# Substitutions in a minibinder against a Bilophila 4'-phosphopantetheinyl transferase domain-containing protein

The target was a 4'-phosphopantetheinyl transferase domain-containing protein from Bilophila.

Target sequence: MFSPTPLSANSVTASPPTPPCEDGKPSDGFRLLLLSGDAAAPPADSDCVHVWSRPLTGPVHSGFRDLLSEEECAAASRFHTPELAERYRQAHGWMRSVLSRYLDTPPETLRFRSGPDGKPRLAHGSLHFNLAHSDSLALLAVRQDAPVGVDVEPVRPLPEAMLIACRWFSAPEIRWIAASDDRDRAFLRCWVCREAFLKATGEGLGRPLDSFALHPCGDTLRLDGAALAECTPLAGHVAAVVCETLFPSC

Starting minibinder, 66 residues: MTDEQVDDYWEEIKAEMRAYVEKFKDDPDFMDELNRLLDDSPMGSLLDIFVVILKFEKIVEEYKAQ

In silico complex, binder last:
Amino acid sequence: MFSPTPLSANSVTASPPTPPCEDGKPSDGFRLLLLSGDAAAPPADSDCVHVWSRPLTGPVHSGFRDLLSEEECAAASRFHTPELAERYRQAHGWMRSVLSRYLDTPPETLRFRSGPDGKPRLAHGSLHFNLAHSDSLALLAVRQDAPVGVDVEPVRPLPEAMLIACRWFSAPEIRWIAASDDRDRAFLRCWVCREAFLKATGEGLGRPLDSFALHPCGDTLRLDGAALAECTPLAGHVAAVVCETLFPSC
Amino acid sequence: MTDEQVDDYWEEIKAEMRAYVEKFKDDPDFMDELNRLLDDSPMGSLLDIFVVILKFEKIVEEYKAQ
Repeated sequence: MFSPTPLSANSVTASPPTPPCEDGKPSDGFRLLLLSGDAAAPPADSDCVHVWSRPLTGPVHSGFRDLLSEEECAAASRFHTPELAERYRQAHGWMRSVLSRYLDTPPETLRFRSGPDGKPRLAHGSLHFNLAHSDSLALLAVRQDAPVGVDVEPVRPLPEAMLIACRWFSAPEIRWIAASDDRDRAFLRCWVCREAFLKATGEGLGRPLDSFALHPCGDTLRLDGAALAECTPLAGHVAAVVCETLFPSC
Repeated sequence: MTDEQVDDYWEEIKAEMRAYVEKFKDDPDFMDELNRLLDDSPMGSLLDIFVVILKFEKIVEEYKAQ
């Protein structure tokens, strides 16, 4: 029997449209619902992104390997280390397990295709998703009818953060990171927001990193032309979800 | 980027690094630093690759200054 995951105190609940610069809350018309474990999937929604999380630091789940397609098994075998290959198997098997709950189908039977941008999508239907993983955590964002991007990083020392920011980020972002009490965390917040944006559009490195910018405002980050929400799916991590704006730019 | 696109980008970067390795391959201090960099660096994400690029450039600039 599935035990539904209750909405937690950490869930982000959307308010009516508000002025710019809110305290990390989504202000552009979508909500986040944080989910984990074996919960039954709530109905997918275009205005409420479901963000599933799974720690990757525990024992290998042998059942996830059994879910993979022949193509996914081949992709896993091409990674340079056994650790990377196993991370791919665990993340992708888990992804199939979660998506199957929305589709009421066996997870091993799900079919994917690459769009022209290389981003995987379900071969049929209007359920959109995006997978992100680090060494320690996997996230899967699920959205009805429209694209979504997600990214996650563990907060960690990163001596190169300001060098990367100075090379690729805008001057307002650089100043905001430099002024922060925890520069590594501020940098990683910018990084995951930018990566989530590129994953939502499906452009990846085809879009120059300096062709768009985050707009810091107090302790929040915003994008022009896209809705952005940050969350903490697990202590010690930063994460972001981006949806293309459902409203015209204000 | 997909995991596969990240892996392809890493192969391109390694080819560029190889040209500098050829230039300094007979310097044992350079090769020791390069091997430590590659052994100690995570290689699982685009951020990891950007970090390795910056560290490698620093090693090369140190040895060009000799």

All structures and effects on binding were computed rather than measured, and may be mistaken.

Round 1. D48L lowered predicted affinity relative to the starting sequence, which remained the working design. In helix 3 of the binder, D48 had only grazed target R156, and the leucine variant could not be placed reliably on the target. Removing a negative charge near an arginine may have contributed, but so slight a contact did not fully explain the result.

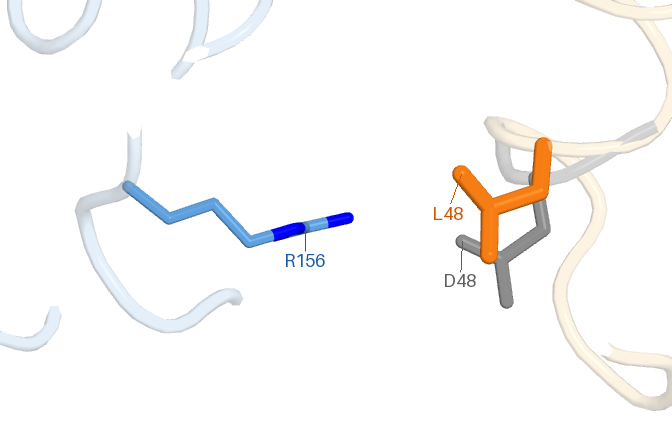
D48L beside target R156, with the old side chain in gray, the new one in orange and target residues in blue. These views use one predicted model apiece and draw its polar contacts as dashes; a bond that most other predictions lack is treated as absent in the text.

Round 2. L47R was disfavored by the calculation and was not kept. L47, also in helix 3, had rested against target L158, F187 and W191, whereas the arginine variant had no dependable binding mode. This aliphatic and aromatic patch probably offered little compensation for burying a charged group.

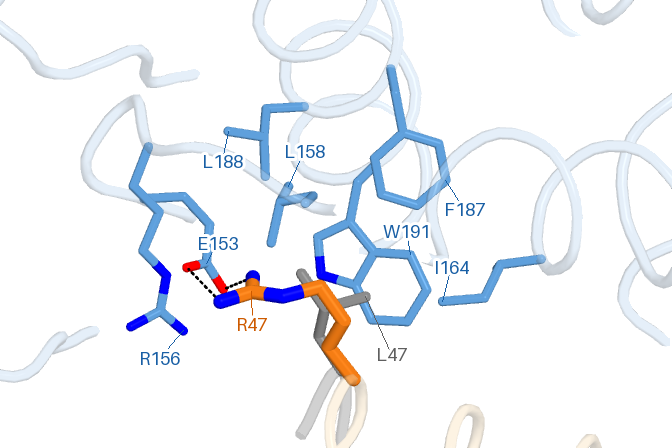
L47R among target residues including L158, F187 and W191.

Round 3. With L47W, the modelled interaction became weaker, and leucine was retained. Tryptophan preserved the hydrophobic character suited to target L158, F187 and W191, yet the position of the binder became uncertain. Hydrophobicity alone therefore seemed insufficient, perhaps because the rigid indole was too large for the space.

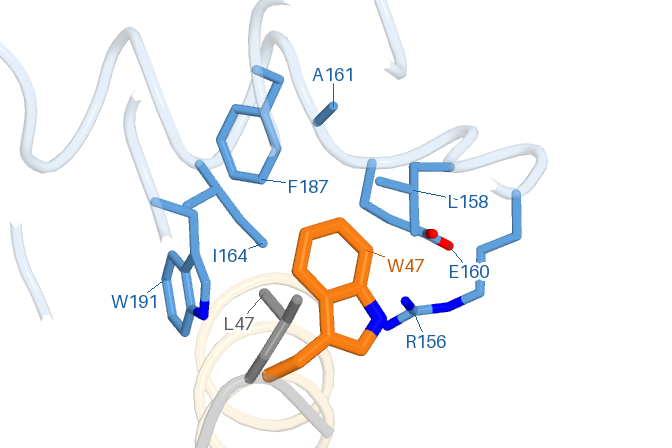
L47W with nearby target residues, including L158, I164, F187 and W191.

Round 4. L47N was predicted to be damaging and was set aside. No trustworthy complex emerged for this variant either. Asparagine is close to leucine in size, so the likely difficulty was its polar amide, which would give up hydrogen bonds to water on entering the nonpolar site around target F187 and W191.

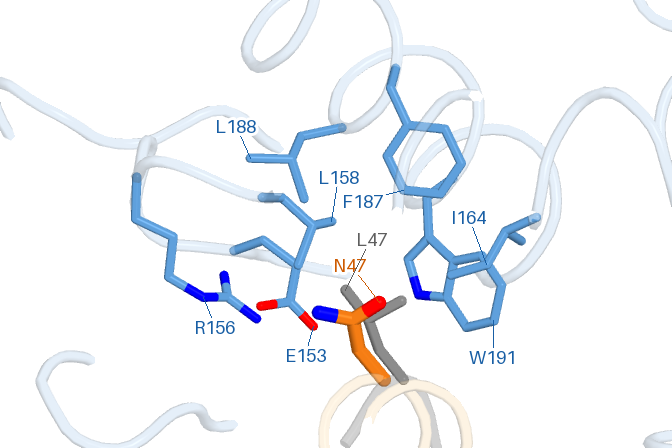
L47N laid onto the earlier design's pose, near target L158, F187 and W191.

Round 5. D3E left predicted affinity about the same, and the working design kept aspartate. D3, in helix 1, had lain against target F79 and Y88. The longer glutamate preserved those contacts, leaned on target H133, and formed hydrogen bonds to both H92 and H133. Either acid appeared to suit the site, and the added contacts brought no clear benefit.

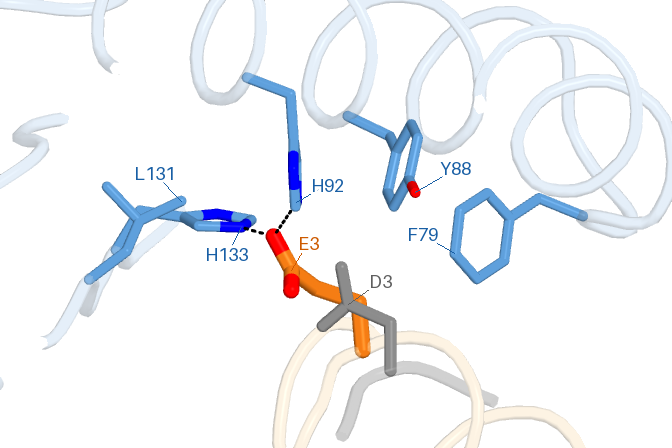
D3E with target F79, Y88, H92 and H133.

Round 6. L46V was predicted to be tolerated, without an advantage, and was not adopted. From helix 3, leucine had reached target W191 and L205, while the shorter valine reached only W191. Elsewhere, binder K14 gained a hydrogen bond to target H80. Either the contact with L205 mattered little or the new bond offset its loss.

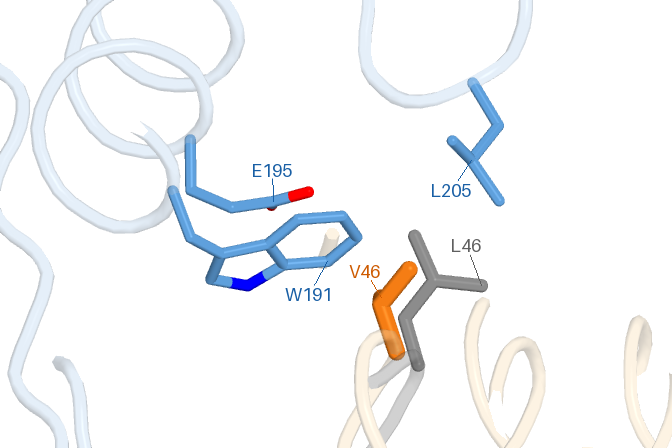
L46V next to target W191, E195 and L205.

Round 7. After Y9I, the binder was about as likely to bind as before, by the model, so tyrosine stayed. Its ring, on helix 1, had rested on target L205, which isoleucine only brushed. The backbone of binder G44 also gained a hydrogen bond to target R87, possibly making up for the reduced packing.

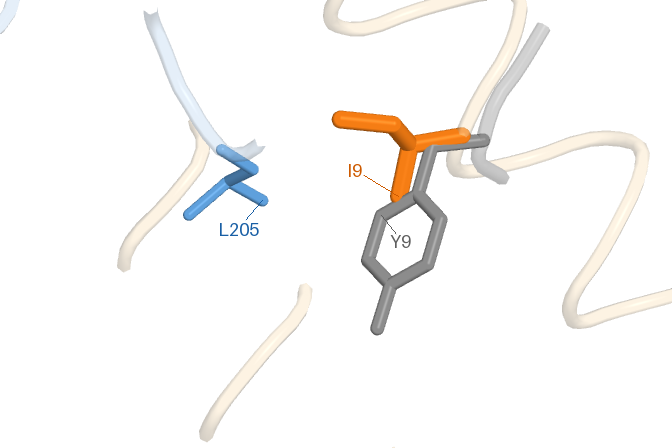
Y9I beside target L205.

Round 8. The calculation was indifferent to W10Y, and the working design was unchanged. Neither aromatic residue at this helix 1 position made a persistent contact with the target, consistent with a side chain that contributed little directly to the interface.

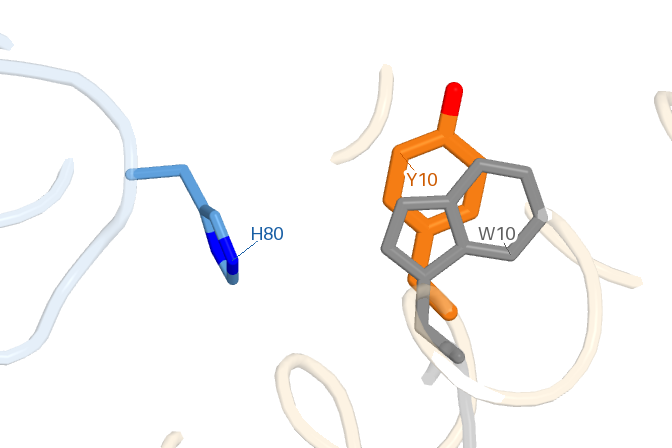
W10Y shown with target H80.

Round 9. Predicted affinity fell with L47F/E57N, and neither substitution was kept. In helix 3, L47 had occupied the patch at target L158, F187 and W191, and E57 had formed a salt bridge with target R167. The variant could not be positioned with confidence. The two effects were not separated, although the earlier results at position 47 made the bulkier phenylalanine a plausible cause, alongside the lost charge at position 57.

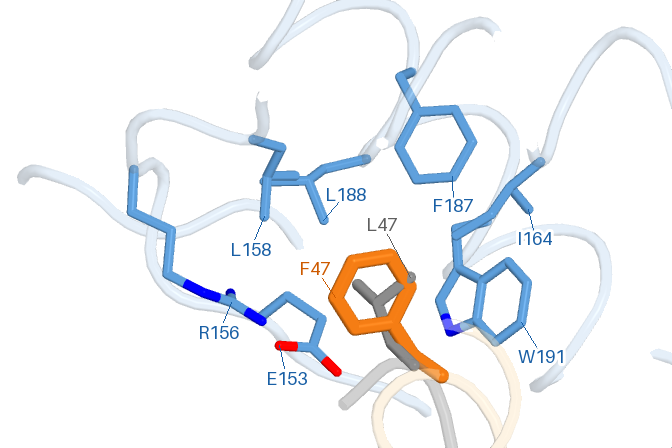
L47F among target residues including L158, F187 and W191.

Round 10. Q5V produced a modelled interaction of similar strength and was not carried forward. Glutamine in helix 1 had made only glancing contact with target D117. Valine settled against the neighboring loop residue G118, while binder M1 lost its contact with target L205. These changes in packing may have cancelled out.

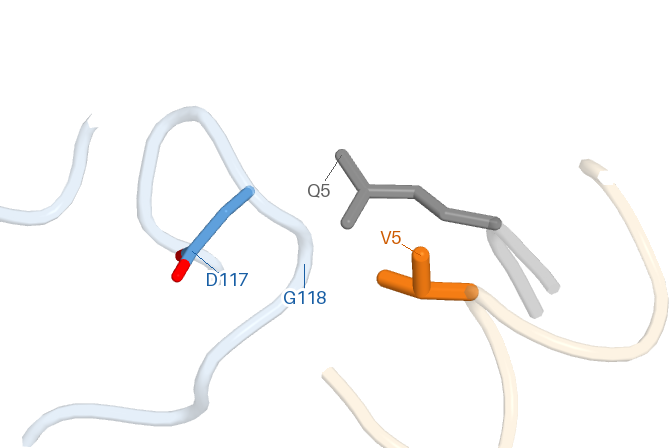
Q5V beside target D117 and G118.

Round 11. L54M raised predicted affinity by a large margin, and the variant became the working design. Leucine in helix 3 had contacted target E160, L163 and I164; methionine kept these and also reached W168. Its longer, flexible side chain probably fitted further along this helical surface, and sulfur generally interacts well with aromatic rings. Elsewhere, binder Y9 and E57 gained contacts with target L7 and F2, respectively. Binder L47 lost contact with target L158, and binder K55 lost its salt bridge to target E160, but these losses were apparently outweighed.

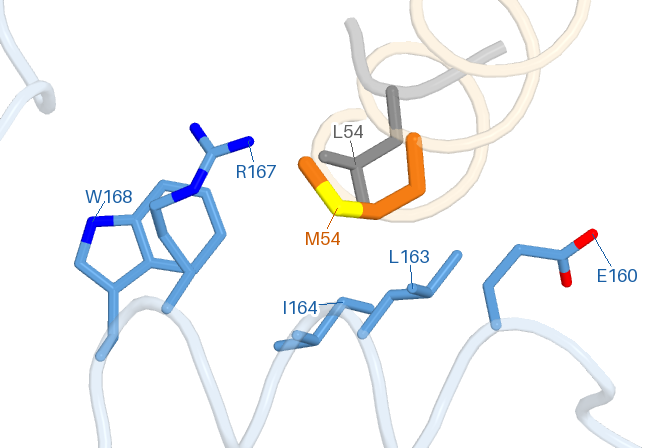
L54M with target E160, L163, I164, R167 and W168.

Round 12. S45P, made on the L54M design, was disfavored by the calculation and discarded. Serine, in the loop before helix 3, had lightly touched target E153. Proline made no lasting target contact, although binder M43 came to rest on target H80. These small changes did not account for the outcome; proline may instead have constrained the backbone unfavorably just ahead of binder L46 and L47.

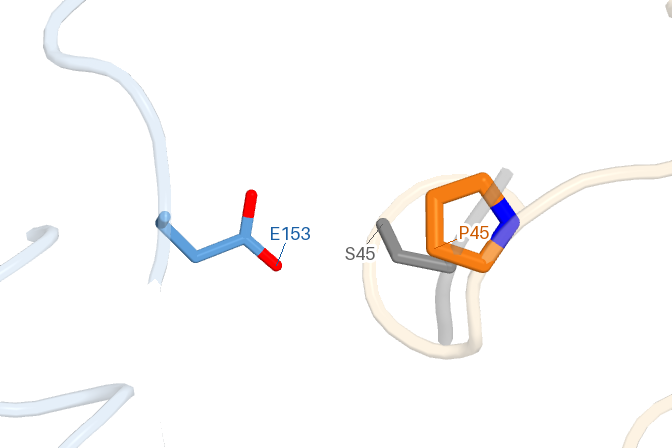
S45P beside target E153.

Round 13. Q5H made the design less likely to bind, by the model, and glutamine was retained. In the working design, Q5 formed a hydrogen bond to the backbone of target D117. Histidine kept this bond and added contact with G118, but the binder shifted. Binder L47 regained target L158, while binder D3, Y9 and E16 lost their contacts with target F79, L7 and F2, respectively. Accommodating the ring seemed to cost packing along helix 1.

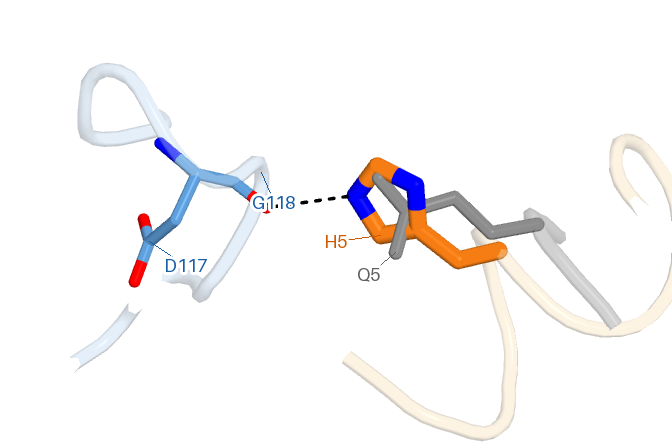
Q5H next to target D117 and G118.

Round 14. D7L was predicted to be advantageous and joined L54M in the working design. Aspartate in helix 1 had contacted target F79 and H80, with hydrogen bonds to the backbone and side chain of H80. Leucine instead lay against target R78 and F79, where the aliphatic part of the arginine and the phenyl ring plausibly suited a nonpolar neighbor. Binder T2 also gained contact with target P120, and binder D3 a hydrogen bond to target H92. A salt bridge between binder D48 and target R156, present in the preceding working design, was lost.

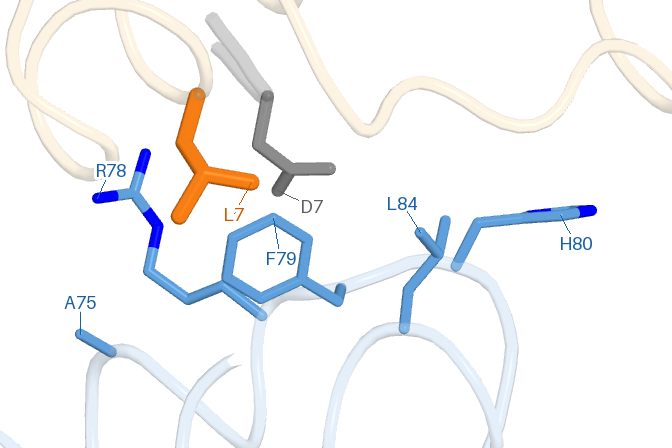
D7L with target A75, R78, F79, H80 and L84.

Round 15. I53E weakened the modelled interaction and was not adopted. Isoleucine in helix 3 had sat against target F2, whereas glutamate only skimmed target R167, despite their opposite charges. Binder I13 also lost contact with target P4, and binder M17 and Y20 with target F2. The charge probably disrupted a nonpolar surface, shared by helices 1 and 3, that held the target's N-terminal segment.

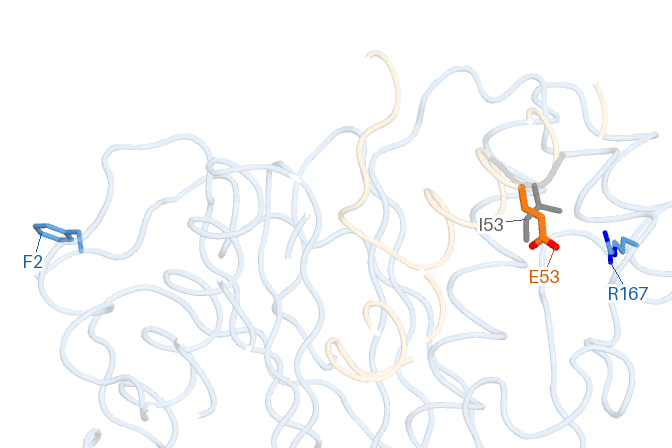
I53E shown with target F2 and R167.

Round 16. The calculation favored M43I/F50V, and both substitutions entered the working design. At loop position 43, methionine and isoleucine alike made only marginal contact with target F79 and L84. In helix 3, F50 had contacted target I164, W168, W191 and L209, of which valine kept I164 and W168. Binder L47 gained contact with target E153, while binder T2 and Y20 lost target P120 and F2, respectively. A smaller residue at position 50 may have eased crowding, but the contacts gave no clear explanation, and neither substitution was tested alone.

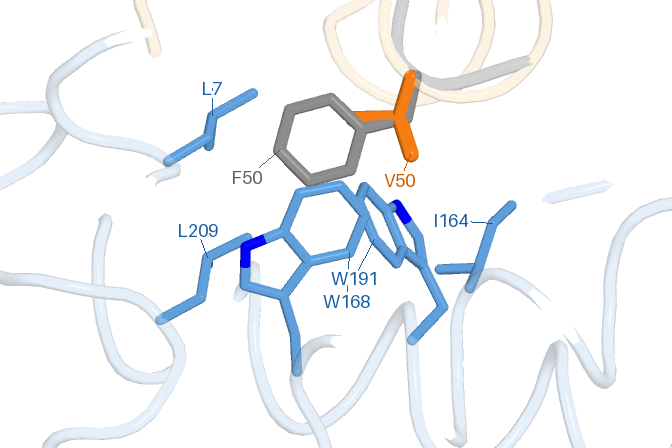
F50V among target L7, I164, W168, W191 and L209.

Round 17. With D3L/M17Y, predicted affinity fell sharply, and the working design was left as it was. D3 had rested on target F79 and Y88 and formed hydrogen bonds to H92 and H133, while M17, further along helix 1, had contacted target F2. Neither replacement held a stable contact with the target. The binder moved, separating its M1 from target L205 and its E4 from target A75, and breaking the hydrogen bond from its Q5 to the backbone of target D117. Loss of the carboxylate may have released the start of the helix, although a poor fit of tyrosine could also have contributed.

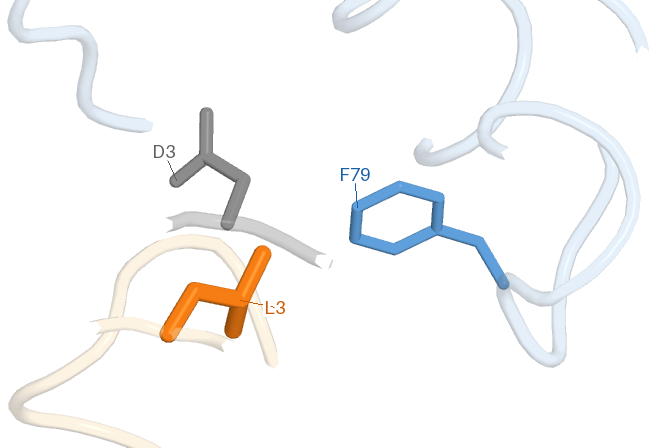
D3L near target F79, with the old binder laid onto the new pose.

The best design overall was that of round 16, which carried D7L/M43I/F50V/L54M. Its predicted affinity was far higher than that of the starting sequence, and its interface was modelled with confidence.

Final sequence: MTDEQVLDYWEEIKAEMRAYVEKFKDDPDFMDELNRLLDDSPIGSLLDIVVVIMKFEKIVEEYKAQ

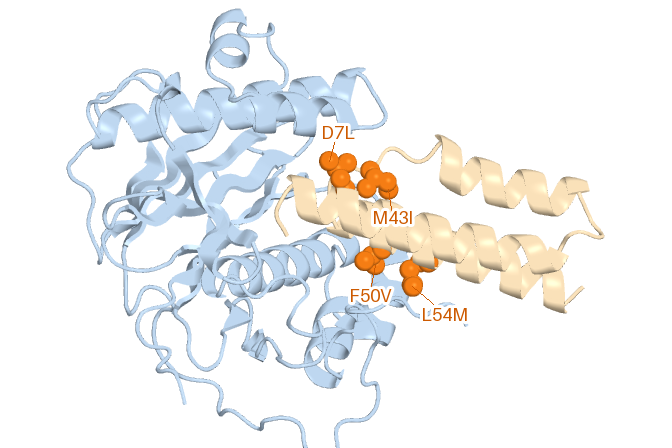
The final complex, with the target in pale blue, the binder in pale orange and the side chains of D7L/M43I/F50V/L54M as orange spheres.

Taken together, the predictions favored a binder whose helix 3 presented nonpolar side chains of the appropriate size to target L158, L163, I164, W168, F187 and W191. Leucine was preferred at position 47, against F187 and W191, and methionine at position 54, reaching W168, gave the largest predicted gain. Valine was tolerated at position 46 and favored at position 50 when paired with I43. Binder I53, together with I13 and M17, supplied a hydrophobic surface for target F2 and P4. Binder E57 paired with target R167, although its contribution was not isolated.

On helix 1, the predictions supported an acidic residue at position 3, within reach of target H92 and H133, and favored leucine over aspartate at position 7, against target R78 and F79. Glutamine or valine served at position 5, and positions 9 and 10 accepted the hydrophobic or aromatic replacements tried. The changes to avoid, by the model, were charged, polar or bulky aromatic residues at position 47, glutamate at 53, leucine at 48, proline at 45, histidine at 5, and the combination D3L/M17Y.